Q: The target is an N-acetyltransferase domain-containing protein from an unclassified Salinivibrio.

Target sequence: METRLTFITPNTPEASAAAVQLRRAYSHLENGQKHFADICKMIANGEAGVYLAHDENTALYIVGETVGTDYHLLAVGGRGLRRGISALIAQAKKAGFKAIVWETAKRGVRRLQAVFDGVTVSQIEQGEGLPPLTMHKLEL

Starting minibinder: MYEFSPEELRKGREIKERLRPRIEKRVEELLSGPEEELDEIFDKGLKPETADFSREELREMVYLVYDLVKDHPKKEQIMNLVGFWRKKKR

Predicted structure:
Amino acid sequence: METRLTFITPNTPEASAAAVQLRRAYSHLENGQKHFADICKMIANGEAGVYLAHDENTALYIVGETVGTDYHLLAVGGRGLRRGISALIAQAKKAGFKAIVWETAKRGVRRLQAVFDGVTVSQIEQGEGLPPLTMHKLEL
Amino acid sequence: MYEFSPEELRKGREIKERLRPRIEKRVEELLSGPEEELDEIFDKGLKPETADFSREELREMVYLVYDLVKDHPKKEQIMNLVGFWRKKKR
């Protein structure tokens, strides 16, 4: 059964369902309430897009943004991570993206490298007082 | 999810009204055309029509298209076309 992707228009009834699931991805994070508010602003302003990947066993909300030729995953929420992200990969290839990129500390994406082959990992020092930023990249 | 201020809403309305005639024309092409040709109609109409839009114009275009198609059987297909194409080039 093929997993479908549906674009979720901000500030609509469909977006309310997405918000419920996406907010849960932030519920256990330090400053999660602020980070969720920031992502909602990005979504409403069109800086980030929200998609629902769904089939019989999958209901995964995906938030990301275009940065150059890369698609940056900002958050995921819901269920069916493997199938949901596989559907995103297929659509990103179709749309001409060169890679999918995410930070390890981003919401709900922490385990993606264990699910998909070919993920490269790097660390970027953020300066004094900040933990290193771990970046993941999946070439498309 | 995000509540716009009254001023942000007013500015968005001004953008929508400026864009409305062009967007309505291209959306009508999508609504009246054959379902199996929606991708081609989009690629020849709404997509190039909006190719040079600013971020604010693209945002308001998405909201405007939603309002125009929300009660139509083609809603999901049209919103996917609008939402999946690359938002901007560098």
């Amino acid at each position: 059964m093929e997993t479908r992707l549906t674009f979720i228009t901000p500030n609509t009834p469909e977006a309310s369902a997405a918000a419920v699931q996406l907010r849960r991805a932030y519920s256990h994070l330090e400053n999660g309430q602020k980070h969720f508010a920031d992502i909602c602003k990005m979504i409403a302003n069109g800086e980030a897009g929200v998609y629902l990947a769904h089939d019989e066993n999958t209901a995964l909300y995906i938030v990301g943004e275009t940065v150059g030729t890369d698609y940056h995953l900002l958050a995921v929420g819901g269920r069916g991570l493997r199938r949901g992200i596989s559907a995103l990969i297929a659509q990103a290839k179709k749309a001409g993206f060169k890679a999918i990129v995410w930070e390890t500390a981003k919401r709900g994406v922490r385990r993606l490298q264990a699910v998909f082959d070919g993920v490269t990992v790097s660390q970027i020092e953020q300066g004094e007082g900040l933990p290193p930023l771990t970046m993941h990249k999946l070439e498309l | 999810m995000y509540e716009f201020s009254p001023e942000e809403l007013r500015k968005g309305r001004e953008i929508k009204e400026r864009l409305r005639p062009r967007i309505e024309k291209r959306v009508e092409e999508l609504l009246s055309g054959p379902e199996e040709e929606l991708d081609e109609i989009f690629d020849k109409g709404l997509k190039p029509e909006t190719a040079d839009f600013s971020r604010e114009e693209l945002r308001e275009m998405v909201y405007l298209v939603y309002d125009l198609v929300k009660d139509h059987p083609k809603k999901e297909q049209i919103m996917n076309l609008v939402g999946f194409w690359r938002k901007k080039k560098r």

A: Every structure and outcome discussed here is a computational prediction, not a measurement.

Q: The first candidate changes the binder with Y63F and G83M. Y63 rests on the target's P10 and hydrogen-bonds to its A44 backbone, while G83's backbone bonds to target Y51. What happens?

A: It ranks far worse, with no reliable placement on the target. Losing the hydroxyl or crowding the glycine's space could be responsible. The start remains the working design.

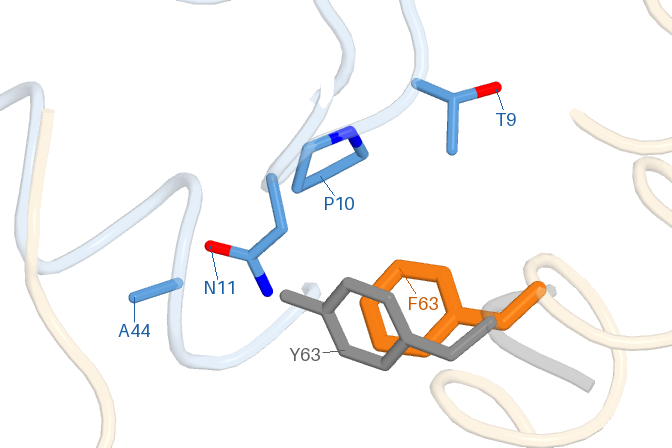
Y63F near target P10 and A44, with the old side chain gray, the new one orange and target residues blue. Here and below, any dashes link polar atoms that lie close in one sampled model; the discussion ignores those that don't recur across predictions.

Q: What about F84Y with K87M? F84 lies against the target's L5, Y51 and Q91; K87 has no lasting contact.

A: The pair is predicted to boost binding and becomes the working design. Y84 shifts to target A95, while M87 settles against Y51, Y71, Q91 and F97, its backbone bonding to T66. Uncharged methionine plausibly suits this aromatic patch, though neither change is tested alone.

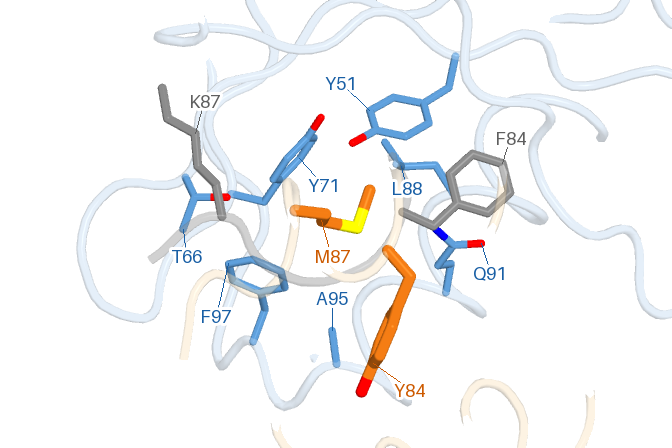
K87M and F84Y near target Y51, Y71, Q91 and F97, with the old binder overlaid on the new pose.

Q: And Y2R with F42E? Y2 touches the target's K41 and A44 and bonds through its backbone to N11. F42 leans on target R4.

A: These are predicted to be very harmful, leaving no dependable pose. Trading aromatic rings for charges may remove useful packing at either site.

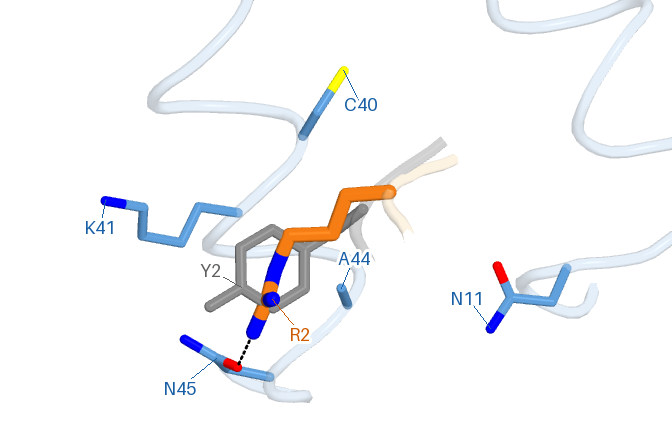
Y2R near target N11, K41 and A44.

Q: N80 hydrogen-bonds to the backbone of target F7. How does N80E fare?

A: It is predicted to destabilize the complex greatly. E80 forms a salt bridge with target R4, but binder D39 loses its own, and binder M1 and Y2 lose their bonds to target N11. Glutamate cannot donate a hydrogen bond as asparagine can, so it may suit the target's strand poorly.

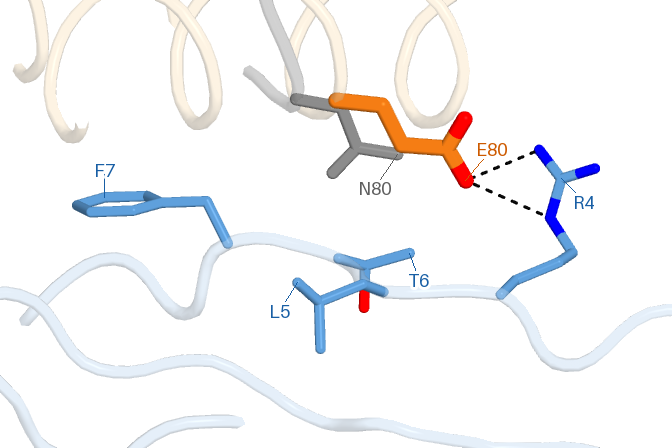
N80E near target R4 and F7.

Q: Suppose Y63F is paired with R86P. Y63 contacts the target's P10 and A44; R86 bonds to its G46 and E47 backbones and touches A48.

A: That ranks worse. F63 keeps P10 but loses the A44 bond, and P86 makes no stable contact. Both changes remove hydrogen-bond donors, and proline may also distort the helix.

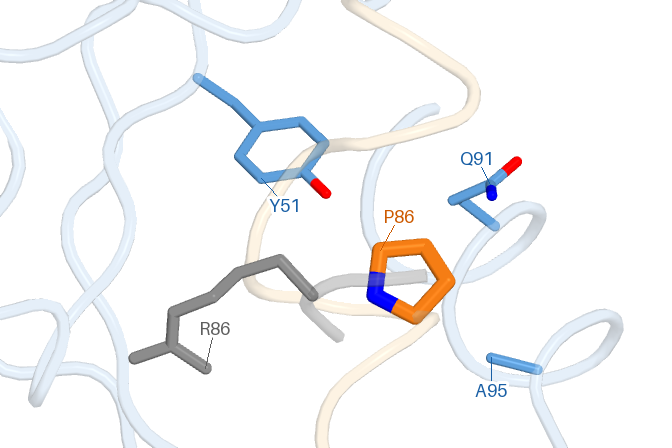
R86P with target Y51, Q91 and A95, the old binder overlaid on the new pose.

Q: What of R59K and W85Y? R59 rests against target N45, and W85 has no consistent target contact.

A: Together they are predicted to be helpful, and both enter the working design. K59 adds a hydrogen bond to N45, while Y85 stays off the target. Binder Y84 now meets target L5 and Y51, though contacts with target R4 and K94 disappear. The shorter lysine may fit N45 better, but Y85 could contribute indirectly.

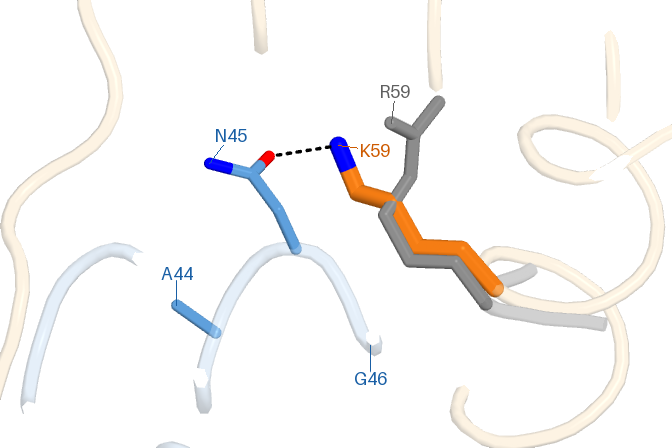
R59K near target A44, N45 and G46.

Q: Take K75G with Y84A. K75 forms a salt bridge with the target's E14; Y84 bonds to its L5 backbone and lies against L5, Y51 and Q91.

A: This candidate is less likely to bind, by the model. G75 loses the salt bridge and A84 only grazes Q91. Both side chains are probably too small to reach their former partners properly.

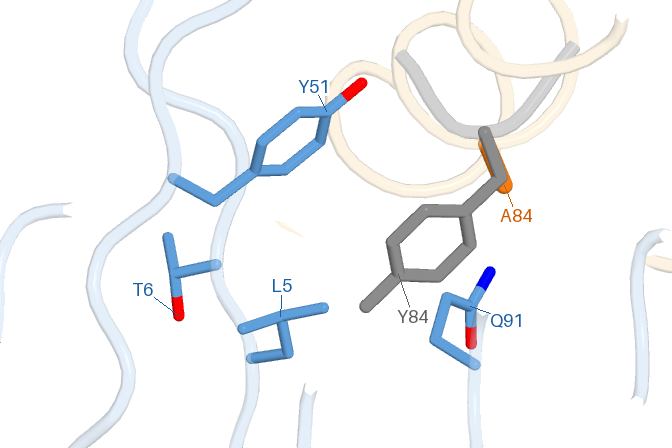
Y84A near target L5, Y51 and Q91.

Q: How about F4L and R86K? F4 sits on target A44, and R86 bonds to the target's G46 backbone.

A: They are predicted to diminish binding sharply. K86 preserves the G46 bond, but L4 just brushes the target's N11, A44 and N45, and binder Y2 and K59 lose their hydrogen bonds. Leucine may cover A44 less well than a ring, though K86 cannot be excluded.

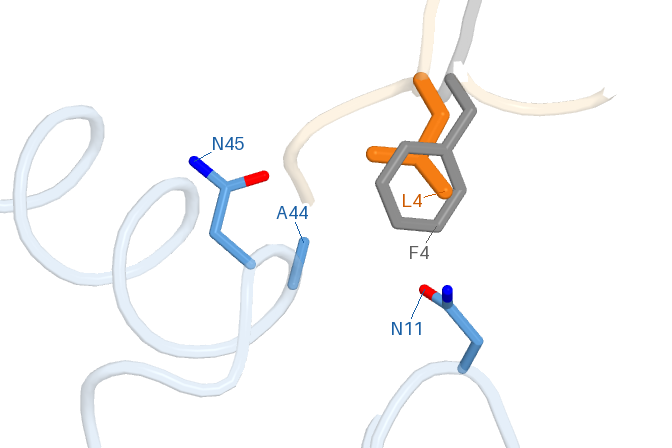
F4L near target N11, A44 and N45.

Q: K89, in a binder loop, scarcely reaches target T66. What does K89L do?

A: It ranks far worse. L89 is just as peripheral, while binder K59 loses its bond to target N45 and binder M87 leaves target Q91. The local contacts do not explain so large a drop.

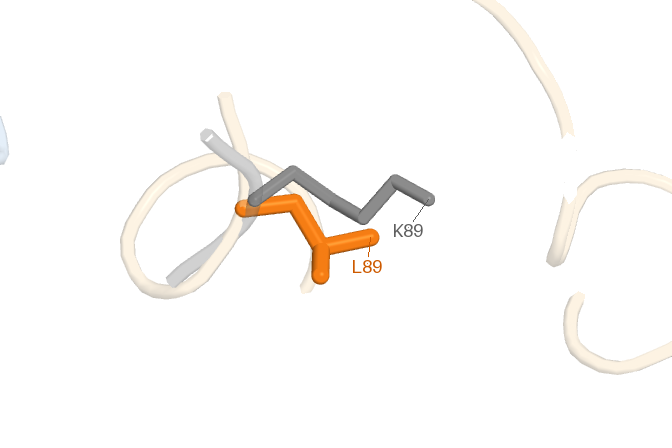
K89L, with no target residue close enough to draw.

Q: And F4Q with K88I? F4 covers target A44, while K88 skims the target's T66, A95, G96 and F97.

A: The model makes binding much less likely. I88 packs against A95, but Q4 loses contact, and the binder's hydrogen bonds from Y2, K59 and Y63 to target N11, N45 and A44, respectively, vanish. Losing the ring at position 4 may again matter.

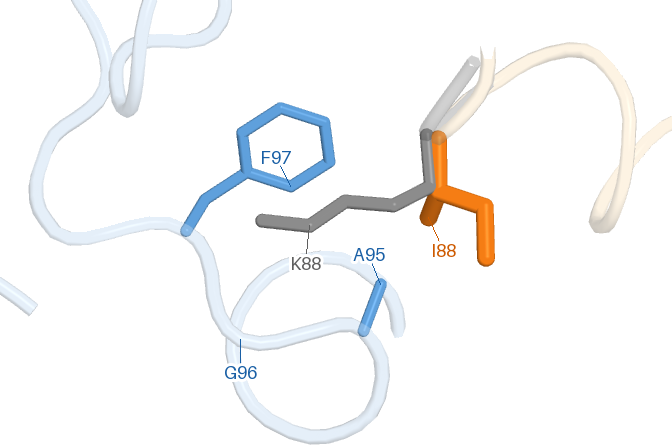
K88I near target A95, G96 and F97.

Q: What if Y63F accompanies E76N? Y63 contacts the target's P10 and A44, and E76 both touches and hydrogen-bonds to its T6.

A: The combination is predicted to be very harmful. F63 retains only P10, and N76 disengages, perhaps being too short to reach T6. Each change removes a hydrogen bond, so the blame cannot be assigned.

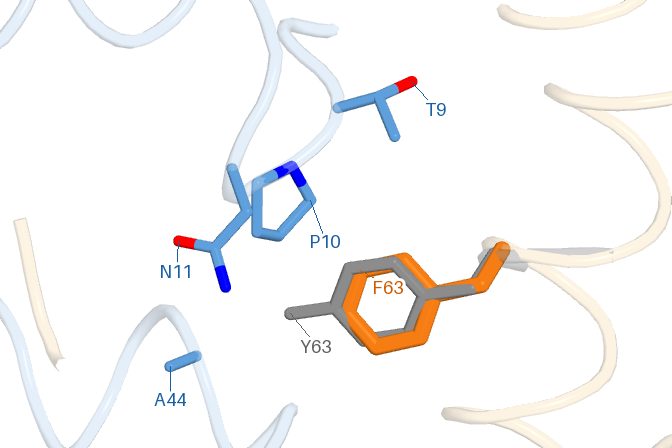
Y63F near target P10, N11 and A44.

Q: Consider F4Y and Y63M. F4 rests on target A44, whose backbone bonds to Y63; Y63 also touches target P10.

A: This ranks worse. Y4 takes over the A44 bond and M63 moves to target N11, while binder Y2 and K59 lose their hydrogen bonds. The relocated hydroxyl apparently does not make up for what is lost.

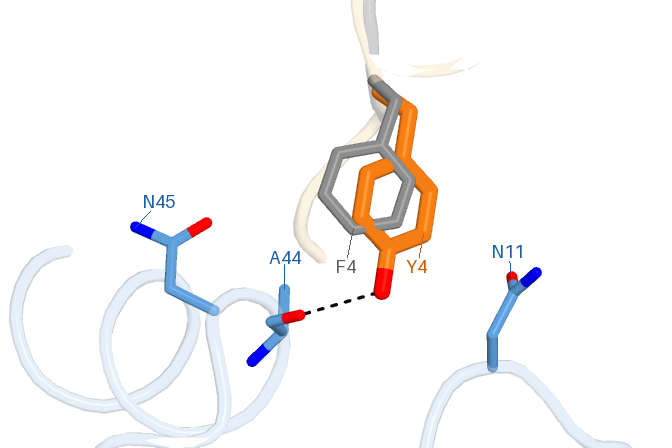
F4Y near target N11, A44 and N45.

Q: How do Y2T and K59W fare? Y2 contacts the target's N11, K41 and A44, and K59 bonds to its N45.

A: They are predicted to destabilize the complex severely. T2 keeps only A44, and W59 lies against target N45 and G46 without a hydrogen bond. Threonine may be too small, or tryptophan ill-suited to this polar spot.

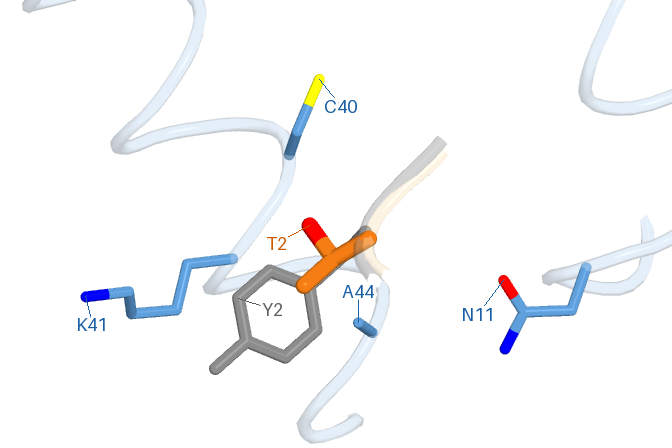
Y2T near target N11, K41 and A44.

Q: And Y2K alone, replacing the residue that packs against target K41 and A44 and bonds to N11?

A: Predicted binding falls steeply. K2 still touches K41 and A44, but the backbone bond to N11 goes, as does binder K59's bond to target N45. Tyrosine's ring may position the binder's N-terminus in a way that lysine, arginine and threonine do not.

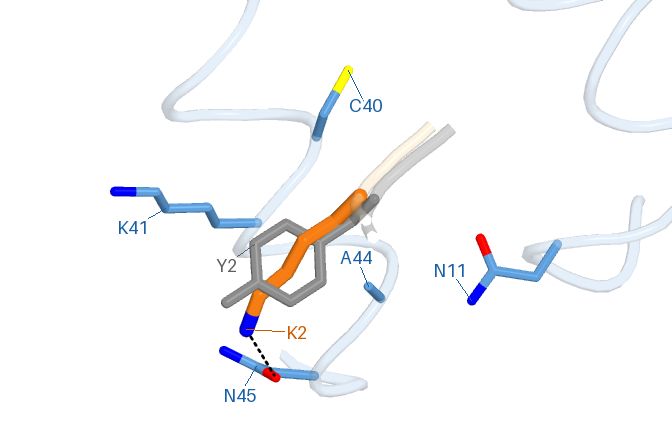
Y2K near target N11, K41 and A44.

Q: K88 only grazes the target's T66, A95, G96 and F97. What comes of K88G?

A: It is predicted to stabilize the complex and joins the working design. G88 hardly reaches A95, but binder R90 gains bonds to the target's G68 and A95 backbones, and binder M79 meets target F7. Binder R86 loses its bond to target G46. Glycine may give the binder's tail room or flexibility to settle.

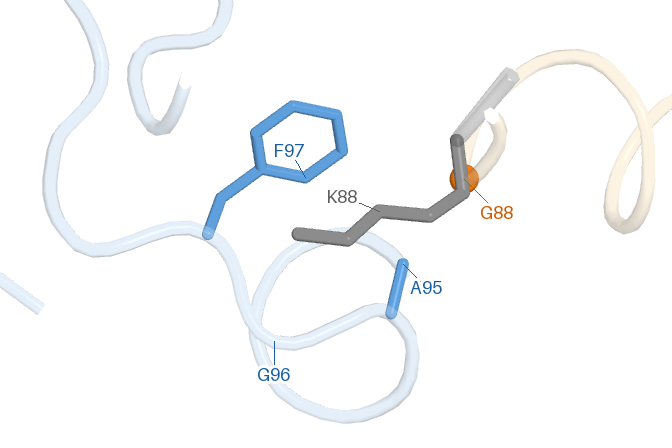
K88G near target A95, G96 and F97.

Q: What about G83F with M87L? G83's backbone bonds to target Y51. M87 nestles among the target's Y51, Y71, Q91 and F97 and bonds to T66.

A: The pair ranks far worse. F83 touches target F7 but loses the Y51 bond, and L87 merely brushes Y51 and T66. A bulky ring may hold the helix away, or branched leucine may lack methionine's reach.

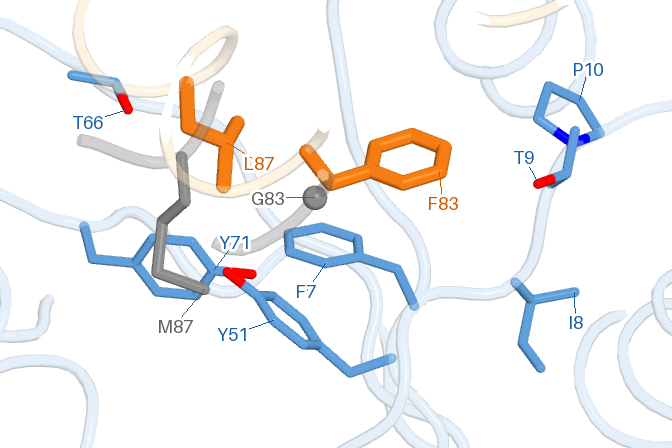
M87L and G83F near target F7, Y51, T66 and Y71.

Q: Which design is best overall?

A: The one carrying F84Y, K87M, R59K, W85Y and K88G. It ranks far better than the start, with a confidently predicted interface.

Final sequence: MYEFSPEELRKGREIKERLRPRIEKRVEELLSGPEEELDEIFDKGLKPETADFSREELKEMVYLVYDLVKDHPKKEQIMNLVGYYRMGKR

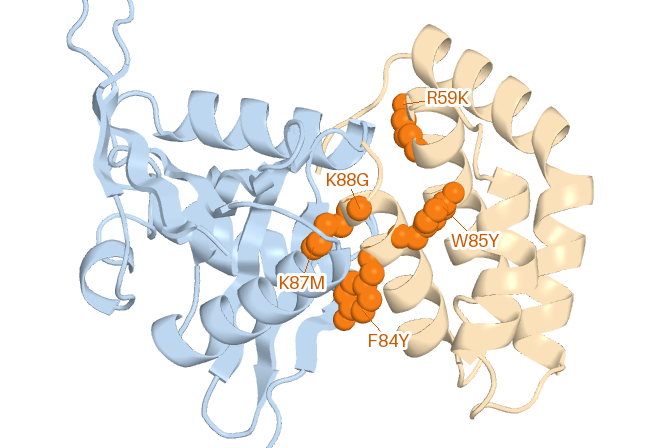
The whole final complex, with the target pale blue, the binder pale orange and side chains differing from the start as orange spheres.

Q: What does this target want from a binder?

A: The predictions favor nonpolar and aromatic packing around the target's Y51, supplied by binder M87 and Y84, with tiny residues at binder positions 83 and 88 and R90 reaching target backbone nearby. Along the target's T6, F7 and E14, they favor polar partners: binder E76, N80 and K75, respectively, with Y66 also bonding to E14. Around target A44 and N45, they favor rings at binder positions 2 and 4, tyrosine's hydroxyl at 63 and lysine at 59.

They argue against lysine at binder position 2, glutamate at 80 and leucine at 89, each tested alone. Bulk at 83, proline at 86, shortening 75, 76 or 84, and replacing F4 or Y63 also look unfavorable, though that evidence comes only from paired changes.